The target was a putative lipoprotein from Parvularcula.

Target sequence: MKFALIPMLVLSLALQEVPRSINWGALVPAGDEAASAGDPTEISHDTVGKQSGSDRPVRSLDGEYIRMPGFMLPLDYTEEGMVTAFLLVPYYGACIHVPPPPPNQIVFVKTEASPVRSKGLWDPVWVTGTLLVAPYDNDLGDAAYTLTLDKIEPYTED

Starting binder sequence: QKSASEEFLEQLFRMIEEAKSYADYFEKKVKEYEENGDEGGGEELEILKEIYEFFKALLKRYKKQLKKFLKKAKKQ

In silico complex, binder last:
Amino acid sequence: MKFALIPMLVLSLALQEVPRSINWGALVPAGDEAASAGDPTEISHDTVGKQSGSDRPVRSLDGEYIRMPGFMLPLDYTEEGMVTAFLLVPYYGACIHVPPPPPNQIVFVKTEASPVRSKGLWDPVWVTGTLLVAPYDNDLGDAAYTLTLDKIEPYTED
Amino acid sequence: QKSASEEFLEQLFRMIEEAKSYADYFEKKVKEYEENGDEGGGEELEILKEIYEFFKALLKRYKKQLKKFLKKAKKQ
């Protein structure tokens, strides 16, 4: 008797991947300080302070499946007006207040596989996806992290 | 009711106006600092320039998107 075995179907378990919930502080290496958030509802014309924080990433986060809060700044769109790339920043008006966030407090989010809708600038959101320690240069400056978006939700506190 | 295209066009105009407002404000702050600034090579001037360049680049992106949208609308 012969006969080869039925091909073993190795199903990748559909393990529900539970995202690691992180905040903006987790993106700052130990020993560095996170950028201080100003009052996002207050605009100061008289104050220009030094930006705290750094461009150094937390390398152990590379490839992690995470969930984190932030504010969406749309960058690119489909022809139908769906967002295909955006910056995630730590607070409303981050880029108009002083100091602006350093590269390790900016996440470049790619949504080409799952385009999303935006209401404008500064949409508060939760993002879930795979985080990469991958500097991204563009005409808008540098981000120390890139995230491939899996899920986006309107911001609500957990 | 407005179509999804009309809603996006209105949103895009609002985002252009907002980005332009920020770019104009920080351009003015940079010019004021250059004319009346204190010590040379200040980190403050470089920070203001970075903010200006950011919103200038953002404005450019939104204007480019508007051109694409209008070009597509003309074709059908």
């Amino acid at each position: 008797m012969k006969f080869a075995l039925i091909p073993m179907l190795v199903l990748s378990l559909a393990l529900q991947e539970v995202p690691r919930s992180i905040n903006w502080g987790a993106l700052v290496p130990a020993g560095d300080e996170a950028a201080s958030a100003g009052d996002p509802t207050e605009i100061s014309h008289d104050t220009v302070g030094k930006q705290s924080g750094s461009d150094r990433p937390v390398r152990s986060l590379d490839g992690e499946y995470i969930r984190m809060p932030g504010f969406m700044l749309p960058l690119d769109y489909t022809e139908e007006g769906m967002v295909t790339a955006f910056l995630l920043v730590p607070y409303y008006g981050a880029c108009i207040h002083v100091p602006p966030p350093p590269p390790n407090q900016i996440v470049f989010v790619k949504t080409e596989a799952s385009p999303v809708r935006s209401k404008g600038l500064w949409d508060p959101v939760w993002v879930t996806g795979t985080l990469l320690v991958a500097p991204y240069d563009n005409d808008l400056g540098d981000a120390a992290y890139t995230l491939t978006l899996d899920k986006i939700e309107p911001y609500t506190e957990d | 009711q407005k179509s999804a295209s009309e809603e996006f066009l209105e949103q895009l105009f609002r985002m252009i106006e907002e980005a332009k407002s920020y770019a104009d404000y920080f351009e003015k702050k940079v010019k004021e600092y250059e004319e009346n600034g204190d010590e040379g090579g200040g980190e403050e001037l470089e920070i203001l320039k970075e903010i200006y360049e950011f919103f200038k680049a953002l404005l450019k992106r939104y204007k480019k998107q508007l051109k694409k949208f209008l070009k597509k609308a003309k074709k059908q």

All structures and binding outcomes here are predictions from modelled interfaces, not measurements.

## Step 1: Phe8→Met and Arg14→Asn

Both substitutions were in the binder's first helix, where Phe8 rested against the target's Tyr77 and Gly81, and Arg14 grazed its Lys119. Predicted binding was far worse than that of the starting design. No reliable complex emerged, so neither change could be singled out, although Phe8 had more contact to lose. The starting sequence remained the working design.

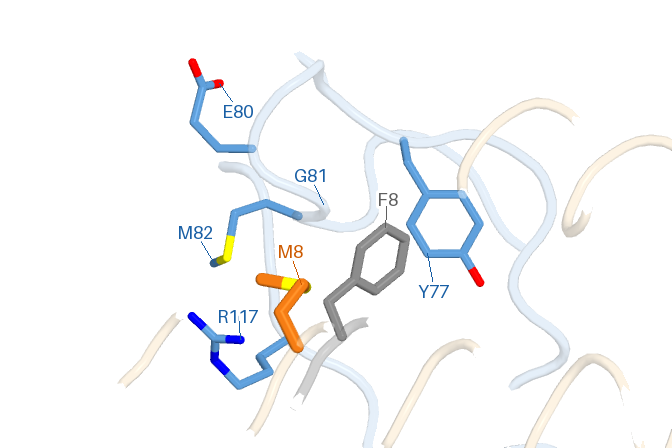
Phe8→Met near the target's Tyr77 and Gly81, with the old side chain gray, the new one orange and target residues blue. Each close-up shows one of several predicted models, with close polar atoms joined by dashes; the description keeps to bonds found in a majority of the models.

## Step 2: Phe54→Trp

Phe54, in the binder's second helix, lay against the target's Leu73, Leu87, Cys95 and Leu140. With Phe54→Trp, the binder was predicted to hold the target about as tightly as before. The larger ring kept Leu140, hydrogen-bonded to its backbone, and traded the other partners for Pro100, Pro101 and Trp122. Gains and losses probably cancelled, and Phe54 stayed.

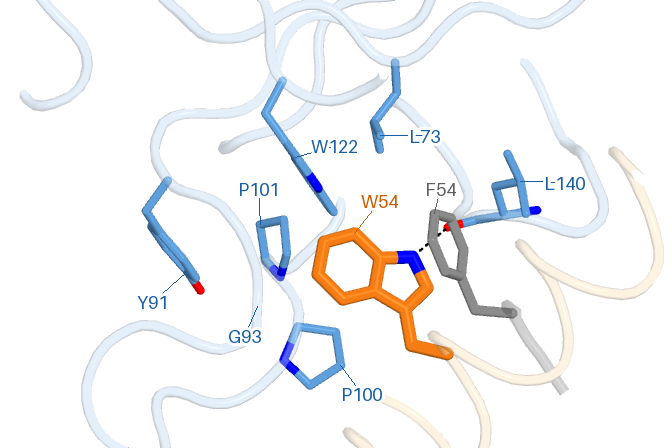
Phe54→Trp among the target's Leu73, Pro100, Pro101, Trp122 and Leu140.

## Step 3: Tyr22→Lys

Tyr22, in the binder's first helix, leaned on Ile96 in a target loop. Tyr22→Lys sharply reduced predicted binding, and the variant could not be placed on the target with confidence. A flexible, charged side chain was probably a poor replacement for an aromatic ring beside this nonpolar surface. Tyr22 was retained.

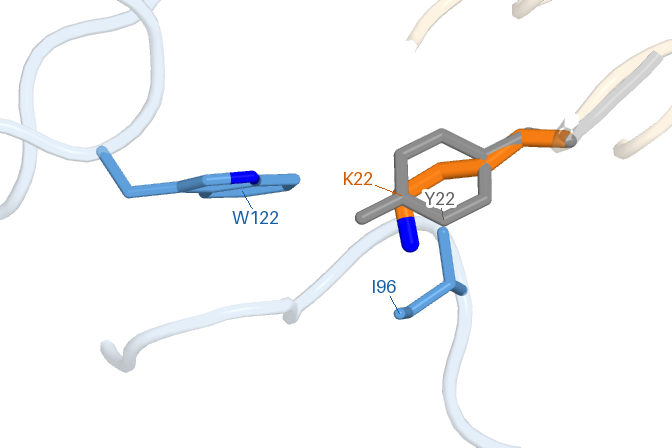
Tyr22→Lys near the target's Ile96 and Trp122, with the variant overlaid on the earlier design's pose.

## Step 4: Gln11→Leu and Glu50→Ala

The binder's Gln11 hydrogen-bonded to the backbone of the target's Ser118 and touched Lys119 and Gly120. Glu50, in the second helix, had no consistent partner. The predicted verdict on the pair was beneficial, and both entered the working design.

Leu11 kept only the Lys119 contact, and Ala50 made no lasting one. Leucine may have suited the hydrocarbon part of the lysine, and both new residues favor helices, but the contacts alone did not explain the gain.

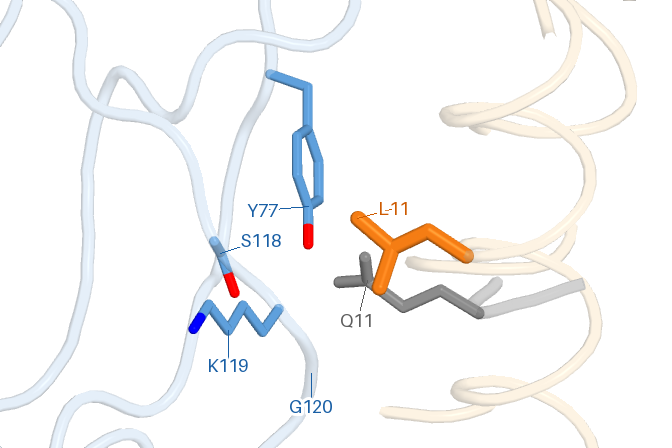
Gln11→Leu beside the target's Tyr77, Ser118, Lys119 and Gly120.

## Step 5: Ile47→Val, Phe54→Met and Lys72→Gln

All three sat in the binder's second helix. Ile47 touched the target's Val98 and Pro99, Phe54 occupied its hydrophobic patch, and Lys72 formed salt bridges with Glu79 and Glu80. Against the working design, the variant likely lost on binding, and it was dropped.

Val47 only brushed the target, Met54 kept Cys95 and Leu140 but lost Leu73 and Leu87, and Gln72 touched Glu79 without a charge to pair with it. Any of these losses could have contributed.

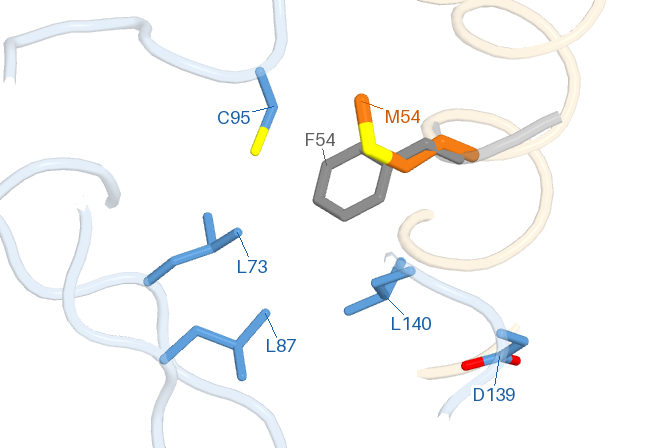
Phe54→Met with the target's Leu73, Leu87, Cys95 and Leu140.

## Step 6: Phe8→Met and Leu11→Gln

The binder's Phe8 still met the target's Tyr77 and Gly81, while Leu11 lay against Lys119. Once both substitutions were made, the modelled interaction was severely undermined, so neither was kept.

Gln11 recovered its hydrogen bond to the Ser118 backbone, but Met8 reached only Gly81. The drop was larger than the gain in step 4, suggesting that losing Tyr77 at position 8 added to any cost of restoring glutamine.

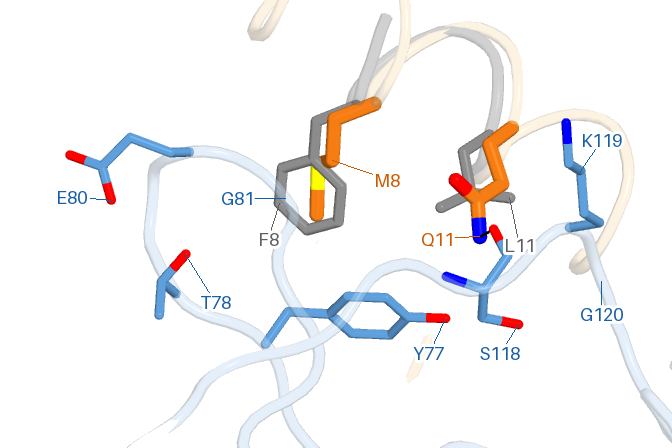
Phe8→Met and Leu11→Gln near the target's Tyr77, Gly81, Ser118 and Lys119.

## Step 7: Phe8→Gln, Phe54→Met and Ala57→Tyr

Besides the binder's Phe8, by the target's Tyr77, and Phe54, in the patch around Leu73, this step changed Ala57, which sat against Asp139 and Leu140. Predicted binding was far worse than that of the working design, which stood unchanged. There was no dependable model of the complex. Removing two aromatic rings and putting a bulky one where alanine had fitted could each have done harm.

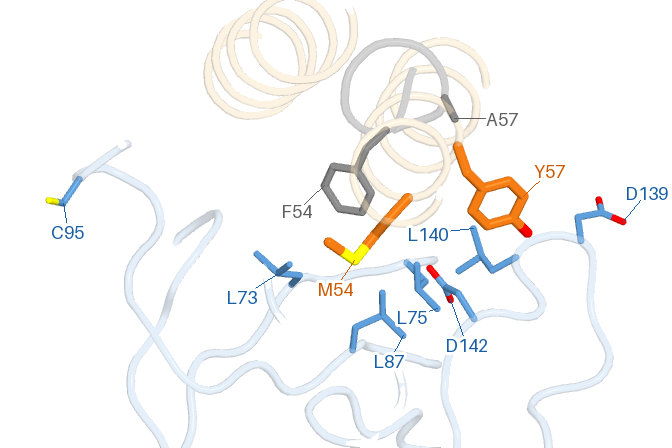
Phe54→Met and Ala57→Tyr near the target's Leu73, Leu87, Asp139 and Leu140.

## Step 8: Phe55→Met

Phe55, in the binder's second helix, contacted the target's Cys95 and Ile96. Following Phe55→Met, the binder was expected to bind more tightly, and Met55 joined the working design. It touched only Ile96, so added contact did not account for the improvement. A slimmer, flexible hydrophobic side chain may have fitted more easily against this loop.

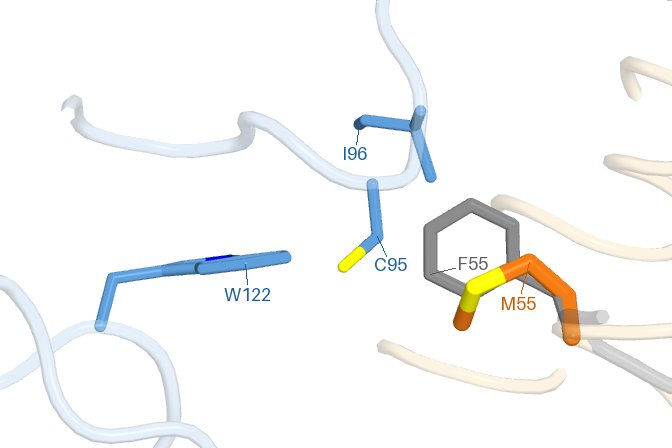
Phe55→Met beside the target's Cys95, Ile96 and Trp122.

## Step 9: Ile51→Tyr and Lys72→Asp

In the binder's second helix, Ile51 now rested on the target's Ile96, and Lys72 paired with Glu79. These substitutions greatly reduced predicted binding and were discarded.

Tyr51 lay along Val98, Pro99 and Pro100 and made backbone hydrogen bonds there, but the binder shifted, separating its Tyr22 from the target's Ile96. Asp72 put a negative charge next to Glu79. Repulsion and displacement by the larger ring were both plausible causes.

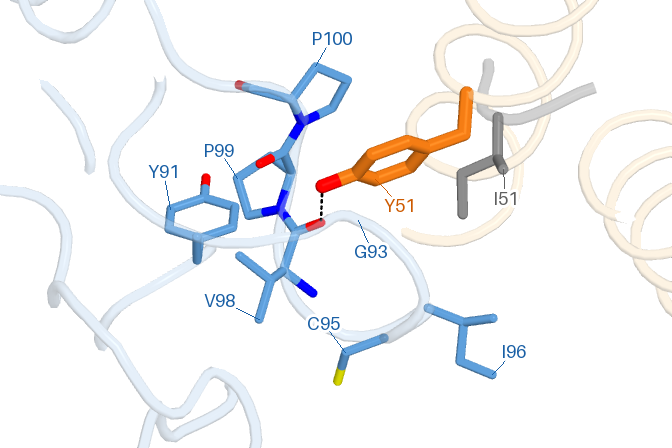
Ile51→Tyr near the target's Ile96, Val98, Pro99 and Pro100.

## Step 10: Tyr22→Asp, Arg61→Glu and Tyr62→His

The binder's Tyr22 touched the target's Ile96. In the second helix, Arg61 bridged Asp76 and Asp139 and lay on Leu140, while Tyr62 hydrogen-bonded to the Pro74 backbone and met Tyr77 and Leu121. The computed verdict was strongly detrimental, and none of the three was adopted.

The variant found no convincing position on the target. Glu61 would probably have been repelled by the aspartates, Asp22 again put charge at a nonpolar site, and His62 may have been too short to replace tyrosine. Their effects could not be separated.

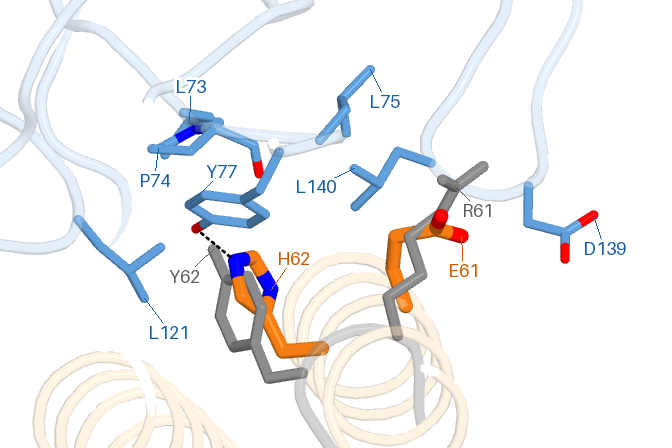
Arg61→Glu and Tyr62→His near the target's Pro74, Tyr77, Leu121 and Asp139.

## Step 11: Lys64→Arg

Lys64, in the binder's second helix, made no persistent contact with the target. Lys64→Arg likely tied with the working design on binding. Arg64 found no partner either and preserved the charge, which probably explained the lack of effect. Lys64 stayed.

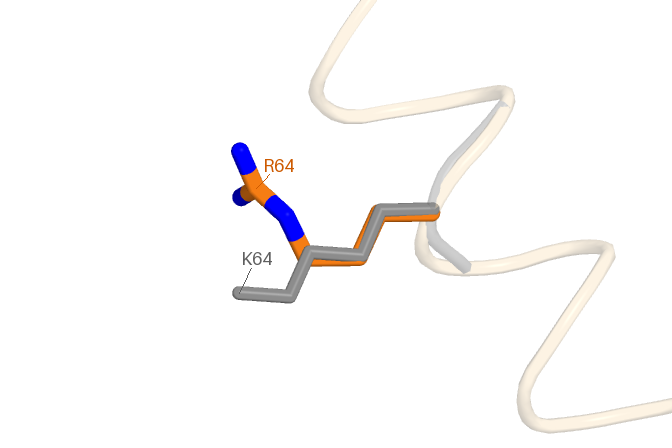
Lys64→Arg, with no target residue close enough to be drawn.

## Step 12: Phe54→Trp

This substitution returned in a binder now carrying Leu11, Ala50 and Met55, with Phe54 still against the target's Leu73, Leu87, Cys95 and Leu140. With tryptophan in place, the predicted strength of the interaction was roughly preserved, and the working design did not change.

Trp54 again reached Pro100, Pro101 and Trp122 and hydrogen-bonded to the Leu140 backbone. The binder shifted, bringing its Ala50 onto Pro100 and Leu58 onto Trp122 while Tyr22 and Met55 left Ile96. This looked like another even trade.

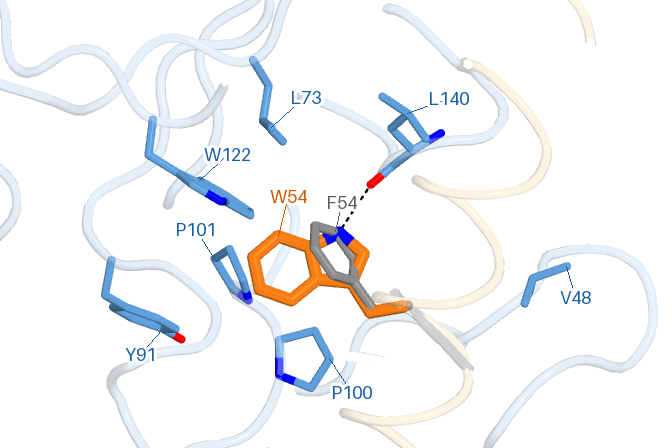
Phe54→Trp near the target's Pro100, Pro101, Trp122 and Leu140, with the old binder overlaid on the new pose.

## Step 13: Ala4→Pro

Ala4, near the start of the binder's first helix, had no regular partner on the target. Predicted binding after Ala4→Pro was on par with that of the working design. Pro4 just skimmed the target's Arg117, and was probably tolerated because proline disrupts little in a helix's first turn. It was not carried forward.

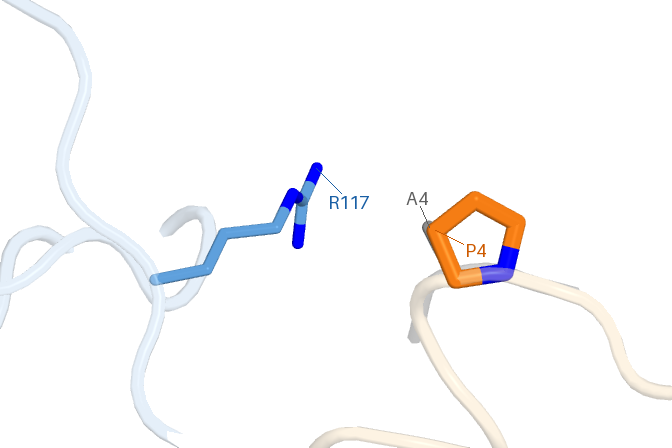
Ala4→Pro near the target's Arg117.

## Step 14: Phe8→Leu, Ile51→Val and Phe54→Trp

The binder's Phe8 touched the target's Tyr77 and Gly81, Ile51 touched Ile96, and Phe54 sat in the patch around Leu73. Following these substitutions, the binder was predicted to bind more tightly, and all three passed into the working design.

Unlike methionine, Leu8 kept Tyr77 as well as Gly81, and it added Glu79. Val51 only grazed Val98, Pro99 and Pro100, while Trp54 took up its contacts from step 12. The binder shifted, its Glu7 forming a salt bridge with the target's Arg117 and its Leu11 moving from Lys119 to Tyr77. Since Trp54 alone had been neutral, the gain apparently needed at least one of the other changes. The smaller Val51 may have made room for the larger ring.

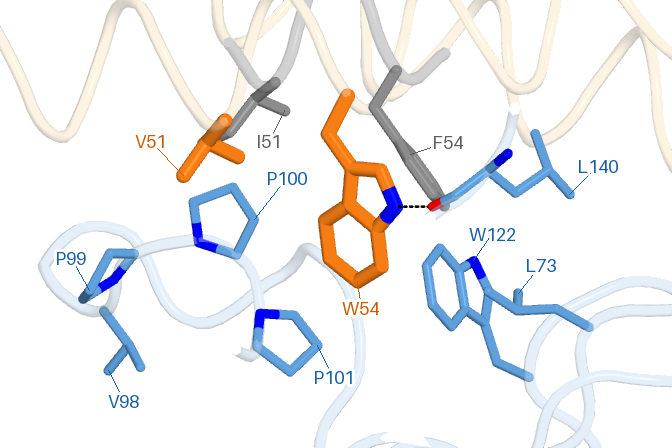
Ile51→Val and Phe54→Trp near the target's Pro99, Pro100, Pro101, Trp122 and Leu140.

## Step 15: Glu43→Arg and Leu48→Lys

In the binder's second helix, Glu43 had no stable target contact, while Leu48 lay against the target's Ile96. The pair cut predicted binding drastically and was rejected. No trustworthy complex was obtained. Lysine beside Ile96 was a plausible cause, echoing step 3, but the charge reversal at position 43 could not be excluded.

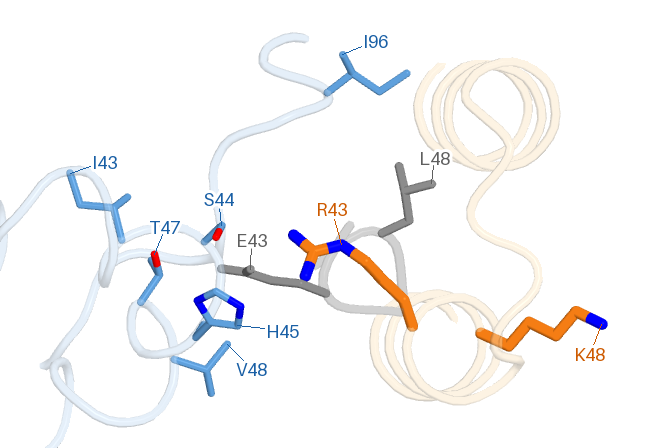
Glu43→Arg and Leu48→Lys near the target's Ile43, His45 and Ile96, with the variant overlaid on the earlier design's pose.

## Step 16: Ala4→Lys, Glu43→His and Ala50→Tyr

The binder's Ala4 now touched the target's Glu80 and Ala50 touched Pro100, while Glu43 remained without a partner. The predicted verdict was heavily detrimental, and the working design was kept.

Lys4 hardly reached Glu80, His43 made no steady contact, and Tyr50 stayed on Pro100. The binder shifted, losing the hydrogen bond from its Glu18 to the target's Leu121 backbone and the contact of its Leu11 with Ser118. The bulk of Tyr50 may have forced this movement, though it was never tested alone.

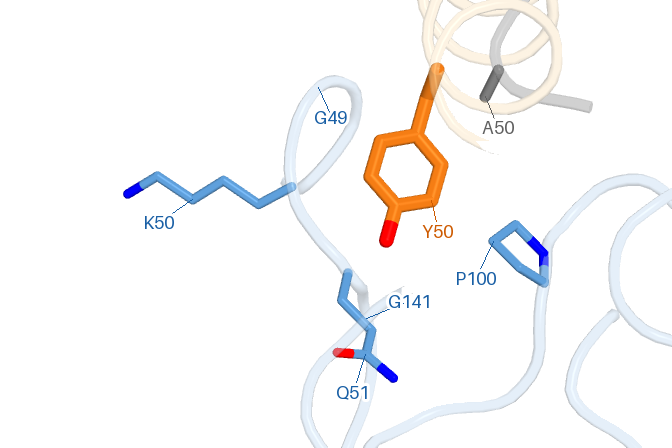
Ala50→Tyr near the target's Gly49, Lys50, Gln51, Pro100 and Gly141.

## What the target favored

The best design overall came from step 14 and carried Phe8→Leu, Gln11→Leu, Glu50→Ala, Ile51→Val, Phe54→Trp and Phe55→Met. Its predicted binding was far better than that of the starting design, with a confidently modelled interface.

Final binder sequence: QKSASEELLELLFRMIEEAKSYADYFEKKVKEYEENGDEGGGEELEILKAVYEWMKALLKRYKKQLKKFLKKAKKQ

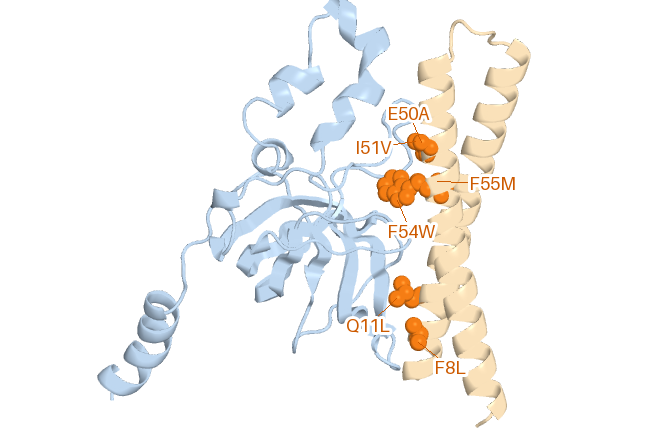
The whole final complex, with the target pale blue, the binder pale orange and side chains that differ from the start as orange spheres.

The predictions favored hydrophobic side chains along both binder helices. Leu8, Leu11, Leu12 and Met15 gathered around the target's Tyr77. The binder's Tyr22, Trp54, Met55 and Leu58 met the target's Trp122, and its Phe26 and Leu48 covered Ile96. Position 54 accepted either phenylalanine or tryptophan, and position 55 preferred methionine to phenylalanine.

Polar contacts completed the modelled interface. The binder's Arg61 paired with the target's Asp76 and Asp139, its Lys72 with Glu79, and its Glu7 with Arg117. Binder residues Glu18, Tyr62 and Gln65 hydrogen-bonded to the target's backbone.

The clearest thing to avoid was lysine at binder position 22. On evidence from combined substitutions only, the predictions also disfavored methionine or glutamine at 8, methionine at 54, aspartate at 22, lysine at 48, replacing Glu43, acidic residues at 61 or 72, and tyrosine in place of the smaller residues at 50, 51 and 57.